# Shaping a helical minibinder against a SUKH-4 family immunity protein

The target is a SUKH-4 family immunity protein from Micrococcaceae, possibly a single domain of it.

Target sequence: MNDDQIAEGLAPLVPIGLEDIPLDGNWLEPPFNNDESGRAVIFNDGDFQFVAVNRSTGAVYCVCEDDESLMASSLAQLVDIATVWGAIDRDSVGPEDDDADFAKVAIDFEQRLKKIDPAAARPNEFWSLYAEELSNSS

Starting binder sequence: SEDEELVEEMEEVLEEVKKLFKEYRKEKKGTKEDLIEYAQDKYDEVKEAEKKVTSMESFFKIFKILFAIKMILRMLRRR

The binder is a three-helix protein of 79 residues. Helix 3 lays Phe59, Phe60, Phe63 and Phe67 across a hydrophobic patch formed by the target's Trp85, Phe102, Phe126, Leu129, Tyr130 and Leu134. Helix 1 meets the target's Phe48 and its acidic neighbours, while helix 2 reaches the target's Glu133, Asn136 and Ser137.

All structures and binding effects described here are computed, with no measurement behind them. Each design is made from the current lead, initially the starting binder, and compared with it.

## Design 1: Phe63Ile/Leu66Phe

Both swaps fall in helix 3, where Phe63 rests against the target's Tyr130, Glu133 and Leu134, and Leu66 against Glu133. With the pair applied, predicted binding is sharply reduced, and the starting binder remains the lead. No reliable bound arrangement emerges, so new contacts cannot be read, and neither swap can be blamed individually.

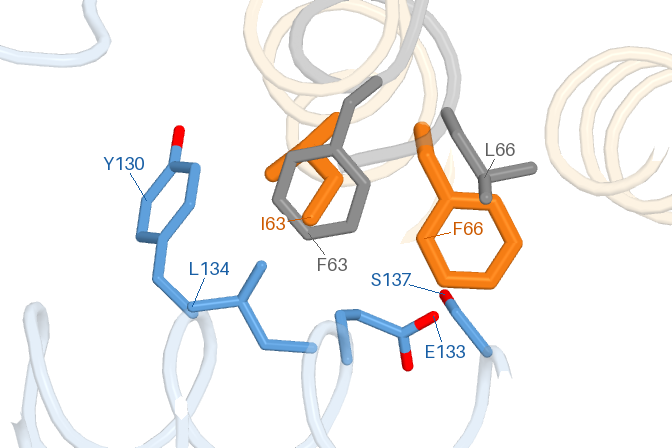
Phe63Ile/Leu66Phe beside target Tyr130, Glu133, Leu134 and Ser137, with old side chains gray, new ones orange and target residues blue. In every panel, a dashed line is a polar contact in that particular model; some don't hold up in repeat predictions, and the text doesn't count them.

## Design 2: Ala68Ile

Ala68, in helix 3, only grazes the target's Phe48. Under Ala68Ile, predicted affinity goes up, and this design becomes the current lead. Isoleucine reaches both Phe48 and Asp24 of the target, probably filling space that a methyl group leaves empty. The binder's Lys18 also gains a salt bridge to Asp24, although its Lys47 loses one to target Glu133.

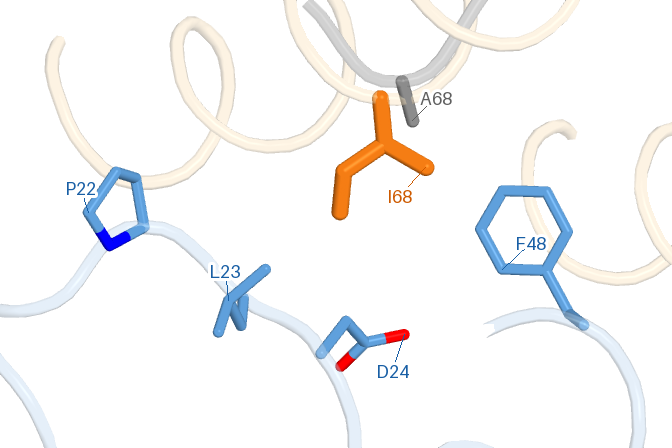
Ala68Ile with target Pro22, Leu23, Asp24 and Phe48.

## Design 3: Arg79Gln

The binder's last residue, Arg79, lies against the target's Asp66 and forms a salt bridge with it. Introducing Arg79Gln leaves predicted affinity about the same, and the swap is not kept. Glutamine makes no lasting target contact. An ion pair at a chain end, probably mobile and well solvated, seems to be worth little.

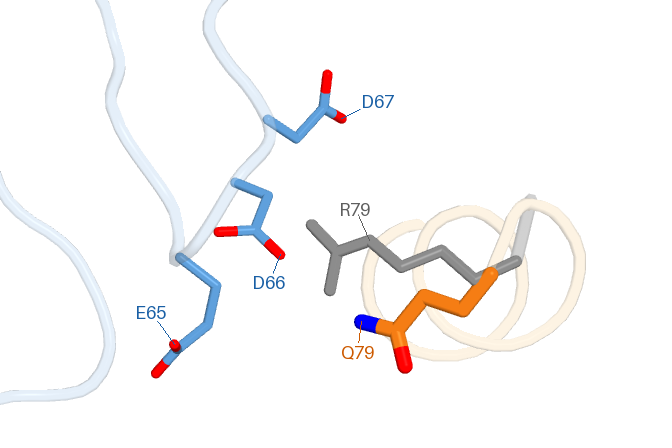
Arg79Gln with target Glu65, Asp66 and Asp67.

## Design 4: Phe60Asp

Phe60, in helix 3, sits against the target's Trp85 and Asp89. The predicted affinity conferred by Phe60Asp trails that of the current lead by far, so phenylalanine stays. Aspartate finds a salt bridge with target Arg90 but gives up Trp85, and the binder's Met56 loses hold of target Val93 and Phe102. An ion pair is apparently poor compensation for stripping an aromatic ring from a hydrophobic patch.

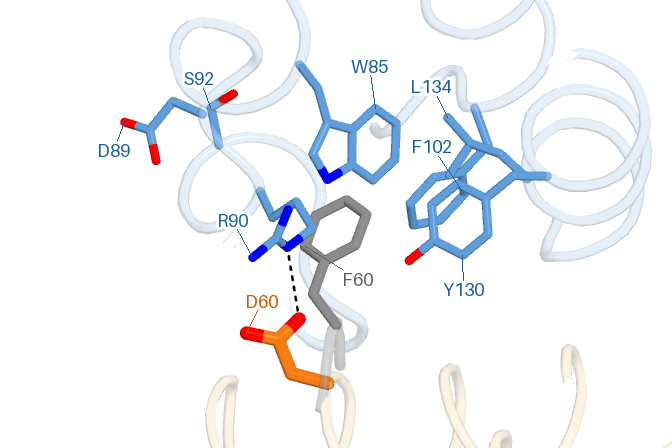
Phe60Asp with target Trp85, Asp89, Arg90, Phe102, Tyr130 and Leu134.

## Design 5: Leu14Glu

Leu14, in helix 1, brushes the target's Asp24. With Leu14Glu applied, predicted binding is greatly reduced, and the swap is dropped. Glutamate places a negative charge near Asp24, and the salt bridge from the binder's Lys18 to that residue disappears. Repulsion is the likely cause, though losing a leucine could also loosen the binder's own packing.

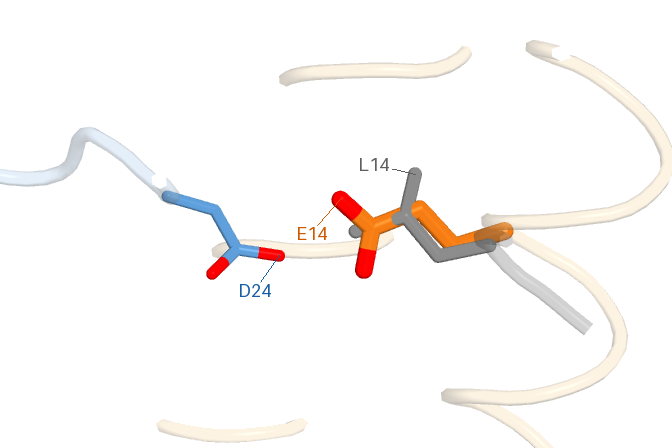
Leu14Glu with target Asp24.

## Design 6: Tyr43Asn

Tyr43, in helix 2, leans on the target's Glu133 and hydrogen-bonds to it. Under Tyr43Asn, computed affinity goes down steeply, and the lead is unchanged. Asparagine keeps no stable contact with the target. It can donate hydrogen bonds, but is probably too short to reach the carboxylate, and it has no ring to shelter that side chain.

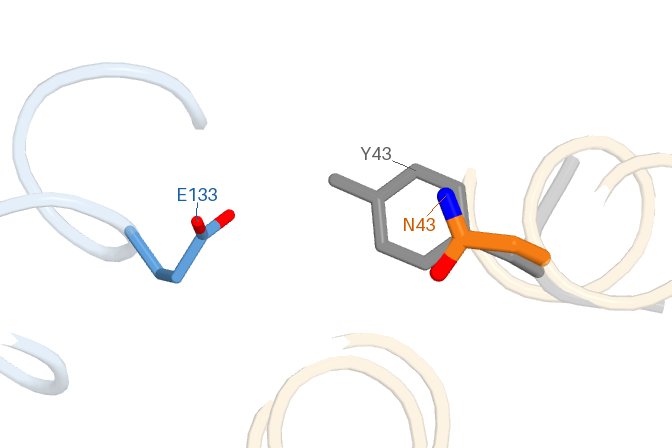
Tyr43Asn with target Glu133.

## Design 7: Phe59Tyr

Phe59, in helix 3, meets the target's Phe102. Introducing Phe59Tyr lowers predicted affinity, so phenylalanine is retained. Tyrosine preserves the Phe102 contact and adds a hydrogen bond to target Ser137, so the contacts alone do not explain the loss. Stripping water from the hydroxyl may cost more than the new bond returns.

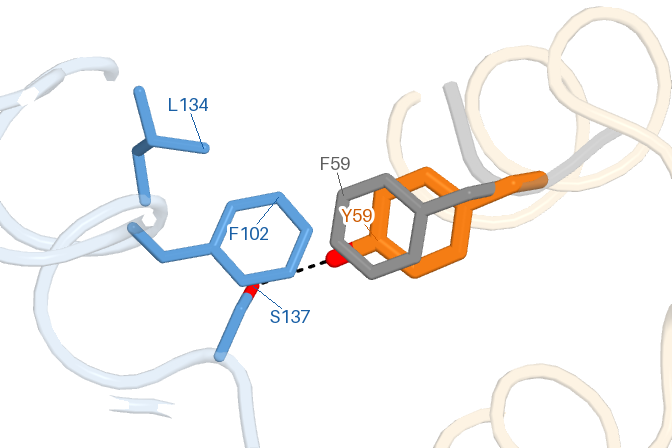
Phe59Tyr with target Phe102, Leu134 and Ser137.

## Design 8: Lys22Leu

In the current lead, Lys22 of helix 1 makes only glancing contact with the target's Asp47. The predicted affinity conferred by Lys22Leu exceeds that of the lead, and the swap is carried forward alongside Ala68Ile. Leucine settles against target Asp47 and Phe48, plausibly extending the nonpolar cover around that ring. Nearby, the binder's Lys26 now pairs with target Glu65, while its Arg25 moves from Glu65 to Asp66.

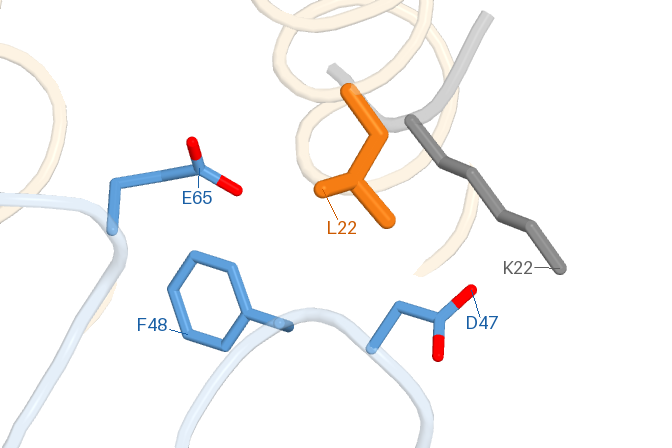
Lys22Leu with target Asp47, Phe48 and Glu65.

## Design 9: Leu22Ala/Lys47His

The binder's Leu22 covers target Asp47 and Phe48, and Lys47 in helix 2 hydrogen-bonds to the backbone of target Asn136. With Leu22Ala/Lys47His applied, predicted binding is reduced, and neither swap is kept. Alanine loses steady contact with the target, and histidine only skims Asn136. Both side chains appear to lack reach, but their shares of the loss cannot be separated.

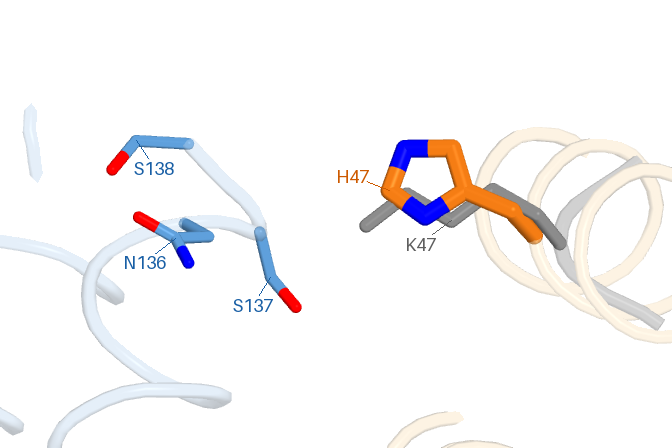
Lys47His with target Asn136, Ser137 and Ser138.

## Design 10: Glu2Phe

Glu2, at the start of helix 1, has no regular contact with the target. Under Glu2Phe, predicted affinity holds steady, and the lead stands. Phenylalanine finds no partner either, presumably because the position is too remote for added hydrophobic surface to matter.

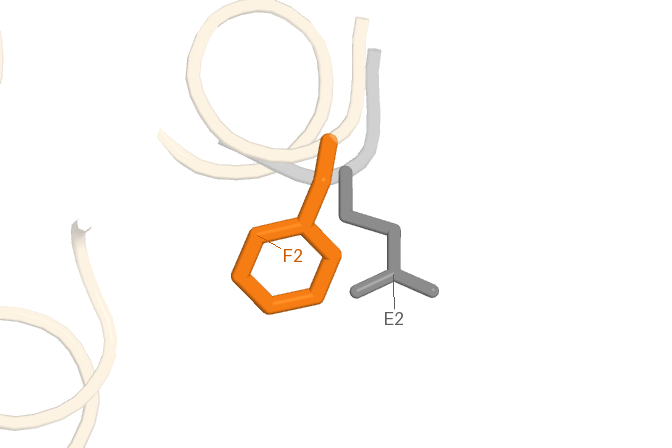
Glu2Phe, with no target residue near enough to be drawn.

## Design 11: Leu66His/Ile68Met

In helix 3, Leu66 lightly touches the target's Glu133, and Ile68 rests on its Phe48. Introducing Leu66His/Ile68Met lowers predicted affinity, and the pair is discarded. Histidine lies along Glu133 and hydrogen-bonds to it, while methionine contacts target Asp24 and Phe48. However, the binder's Tyr43 loses its packing against Glu133, and its Lys47 loses the bond to target Asn136. The new contacts may come at the expense of better ones, though neither swap is tested alone.

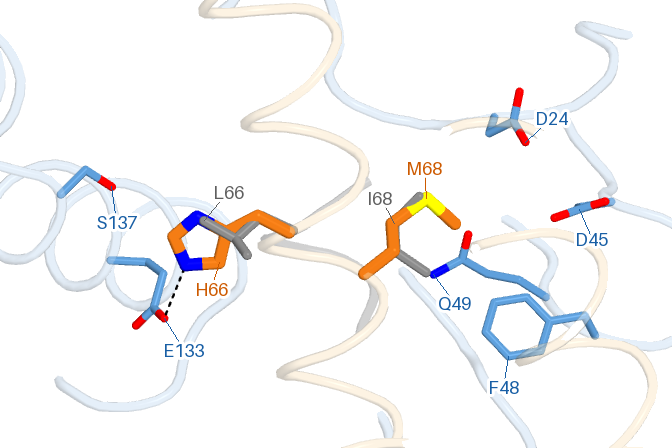
Leu66His/Ile68Met with target Asp24, Asp45, Phe48, Gln49, Glu133 and Ser137.

## Design 12: Lys26Arg

Lys26, in helix 1, forms a salt bridge with the target's Glu65. The predicted affinity conferred by Lys26Arg roughly equals that of the current lead, so lysine stays. Arginine keeps the bridge and engages both the side chain and backbone of target Asp47. These extra polar contacts probably do little more than replace interactions with water.

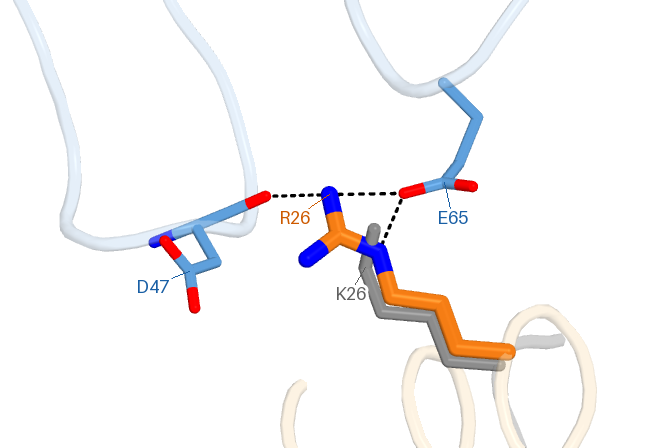
Lys26Arg with target Asp47 and Glu65.

## Design 13: Phe60Trp/Lys70Phe

In helix 3, Phe60 contacts the target's Trp85 and Asp89, while Lys70 runs alongside target Glu133 and pairs with its charge. With Phe60Trp/Lys70Phe applied, predicted binding is enhanced, and both swaps join the current lead. Tryptophan spans target Trp85, Phe102 and Leu134, and the new phenylalanine lies over Leu129, Glu132 and Glu133. Broader nonpolar burial is the likely benefit, consistent with the failure of aspartate at position 60, but the credit belongs to the pair.

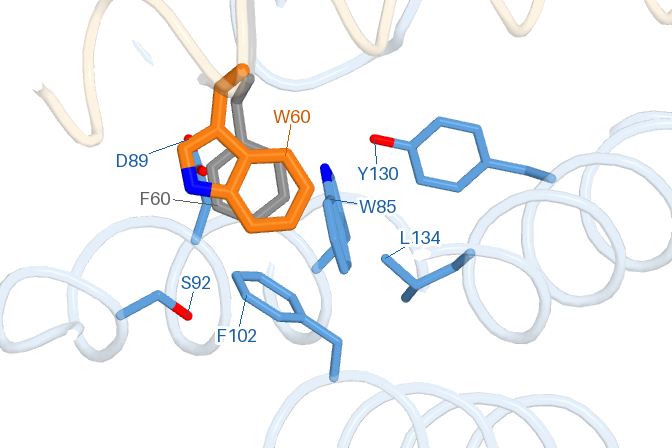
Phe60Trp with target Trp85, Asp89, Ser92, Phe102, Tyr130 and Leu134.

## Design 14: Lys64Met

Lys64, in helix 3, lies along the target's Pro22 and Leu23 and hydrogen-bonds to the Leu23 backbone. Under Lys64Met, computed affinity is essentially unchanged, and the swap is not adopted. Methionine gives up the hydrogen bond but touches both residues and target Asp24 as well. A long aliphatic chain may be what counts here, with or without a charge.

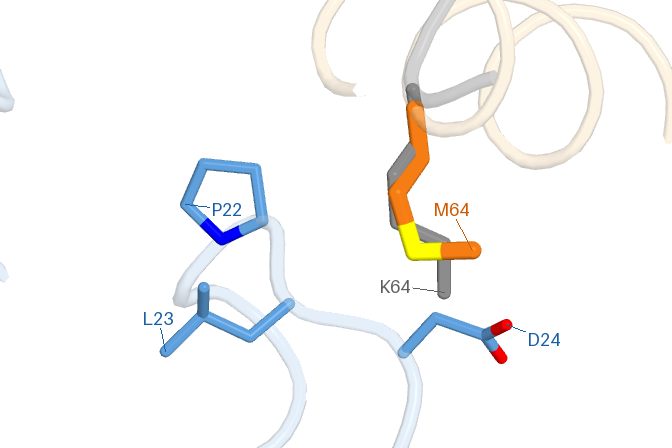
Lys64Met with target Pro22, Leu23 and Asp24.

## Design 15: Met56Ser

Met56, in helix 3, now only brushes the target's Val93 and Pro95. Introducing Met56Ser keeps predicted affinity near its previous level, and the lead is retained. Serine makes just faint contact with Val93, suggesting that methionine contributes little at this edge of the interface.

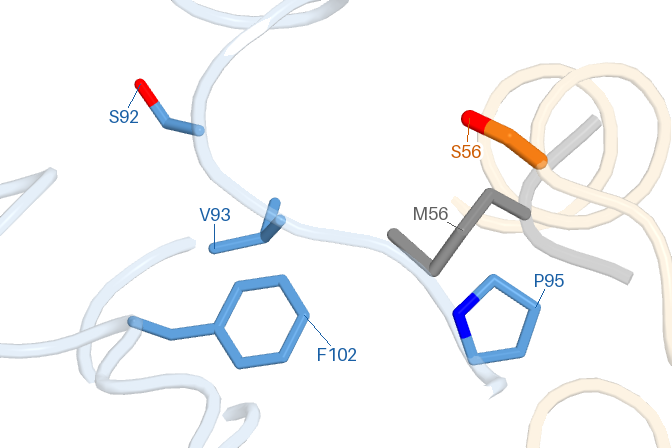
Met56Ser with target Ser92, Val93, Pro95 and Phe102.

## Design 16: Phe63Glu

Phe63, in helix 3, still sits against the target's Tyr130, Glu133 and Leu134. The predicted affinity conferred by Phe63Glu about matches that of the current lead, which keeps its phenylalanine. Glutamate touches Leu134 and hydrogen-bonds to target Ser137, but it brings a like charge near Glu133, and the binder's Trp60, Leu66 and Phe70 lose some packing. The contacts do not readily explain this tolerance. The ring seems dispensable in this background, so its removal need not be what undid design 1.

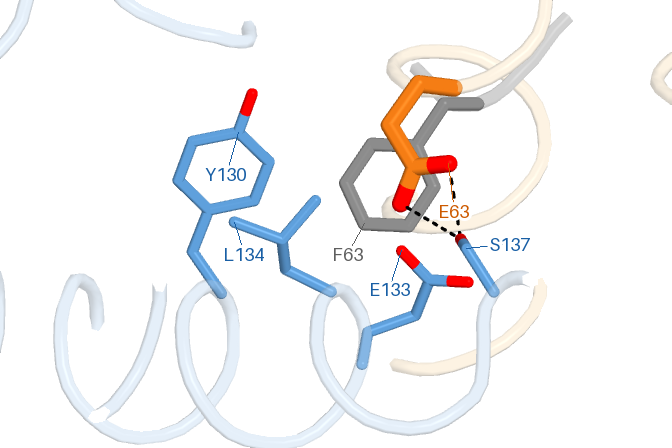
Phe63Glu with target Tyr130, Glu133, Leu134 and Ser137.

## Design 17: Lys26Arg/Met56Ser

The binder's Lys26 now pairs with target Asp47 and rests on Glu65, while its Met56 skims target Val93 and Pro95. With Lys26Arg/Met56Ser applied, predicted binding is maintained, and the lead does not change. Arginine forms salt bridges with both acids and bonds to the Asp47 backbone, and serine grazes target Arg90 and Pro95. As when tried separately, both swaps seem to fall at forgiving positions.

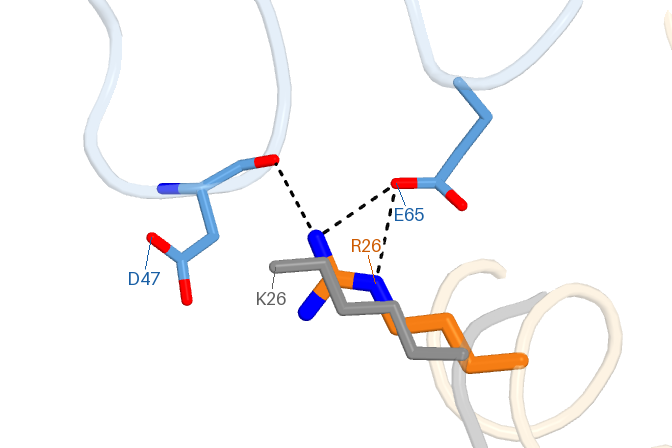
Lys26Arg with target Asp47 and Glu65.

## Design 18: Lys18Tyr

Lys18, in helix 1, forms salt bridges with the target's Asp24 and Asp45 while lying across its Phe48. Under Lys18Tyr, predicted affinity goes down sharply, and the swap is rejected. Tyrosine keeps the Phe48 contact and hydrogen-bonds to Asp45, but both salt bridges are gone. A neutral hydroxyl probably cannot replace a positive charge set between two carboxylates.

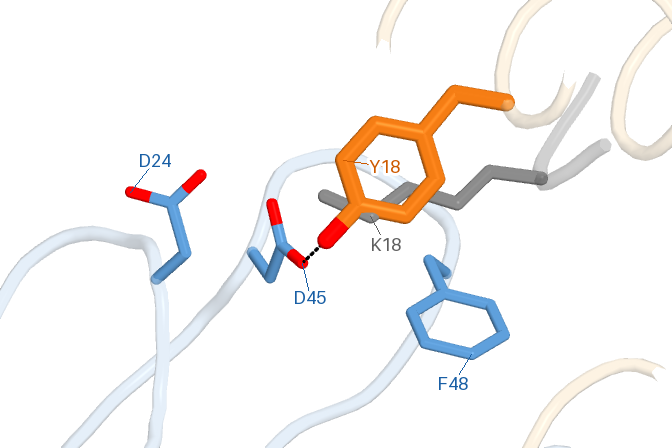
Lys18Tyr with target Asp24, Asp45 and Phe48.

## The final design and what the target favors

Design 13 is the best overall, carrying Lys22Leu/Phe60Trp/Ala68Ile/Lys70Phe. Its modelled interface is confident, and its predicted binding is far stronger than that of the starting binder.

Final binder sequence: SEDEELVEEMEEVLEEVKKLFLEYRKEKKGTKEDLIEYAQDKYDEVKEAEKKVTSMESFWKIFKILFIIFMILRMLRRR

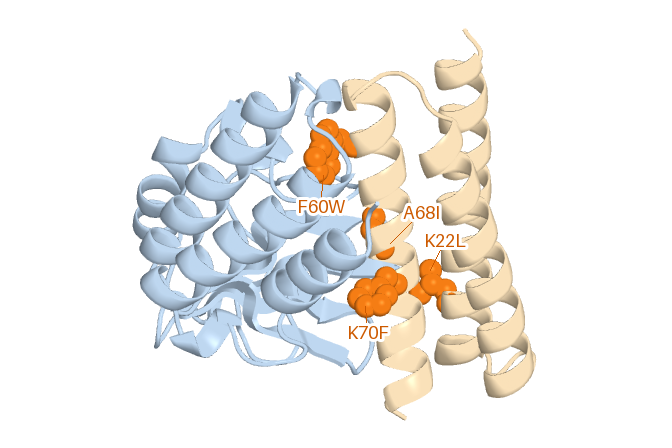
The whole final complex, with the target pale blue, the binder pale orange and side chains that differ from the start as orange spheres.

The predictions favor nonpolar coverage of two target surfaces. Around the target's Phe48, they favor leucine at binder position 22 and isoleucine at 68. Over the patch running from target Trp85 and Phe102 to Leu129 and Leu134, they favor phenylalanine at binder position 59 and a large aromatic residue at 60, best as Trp60 together with Phe70. The binder's Phe67 also lies on this patch, but its contribution is untested.

Two polar anchors appear worth preserving: the binder's Lys18, for a positive charge between target Asp24 and Asp45, and its Tyr43, for a long hydrogen-bond donor reaching target Glu133. Binder positions 2, 26, 56, 63, 64 and 79 tolerate the single swaps tried, without predicted gain.

The predictions disfavor an acid at binder position 14 or 60, a short side chain at 43, a neutral replacement at 18 and an added hydroxyl at 59. They also counsel caution at 66, changed only in pairs that lost ground. Extra hydrogen bonds and salt bridges are no guarantee of improvement against this target, and every predicted gain comes with added nonpolar contact.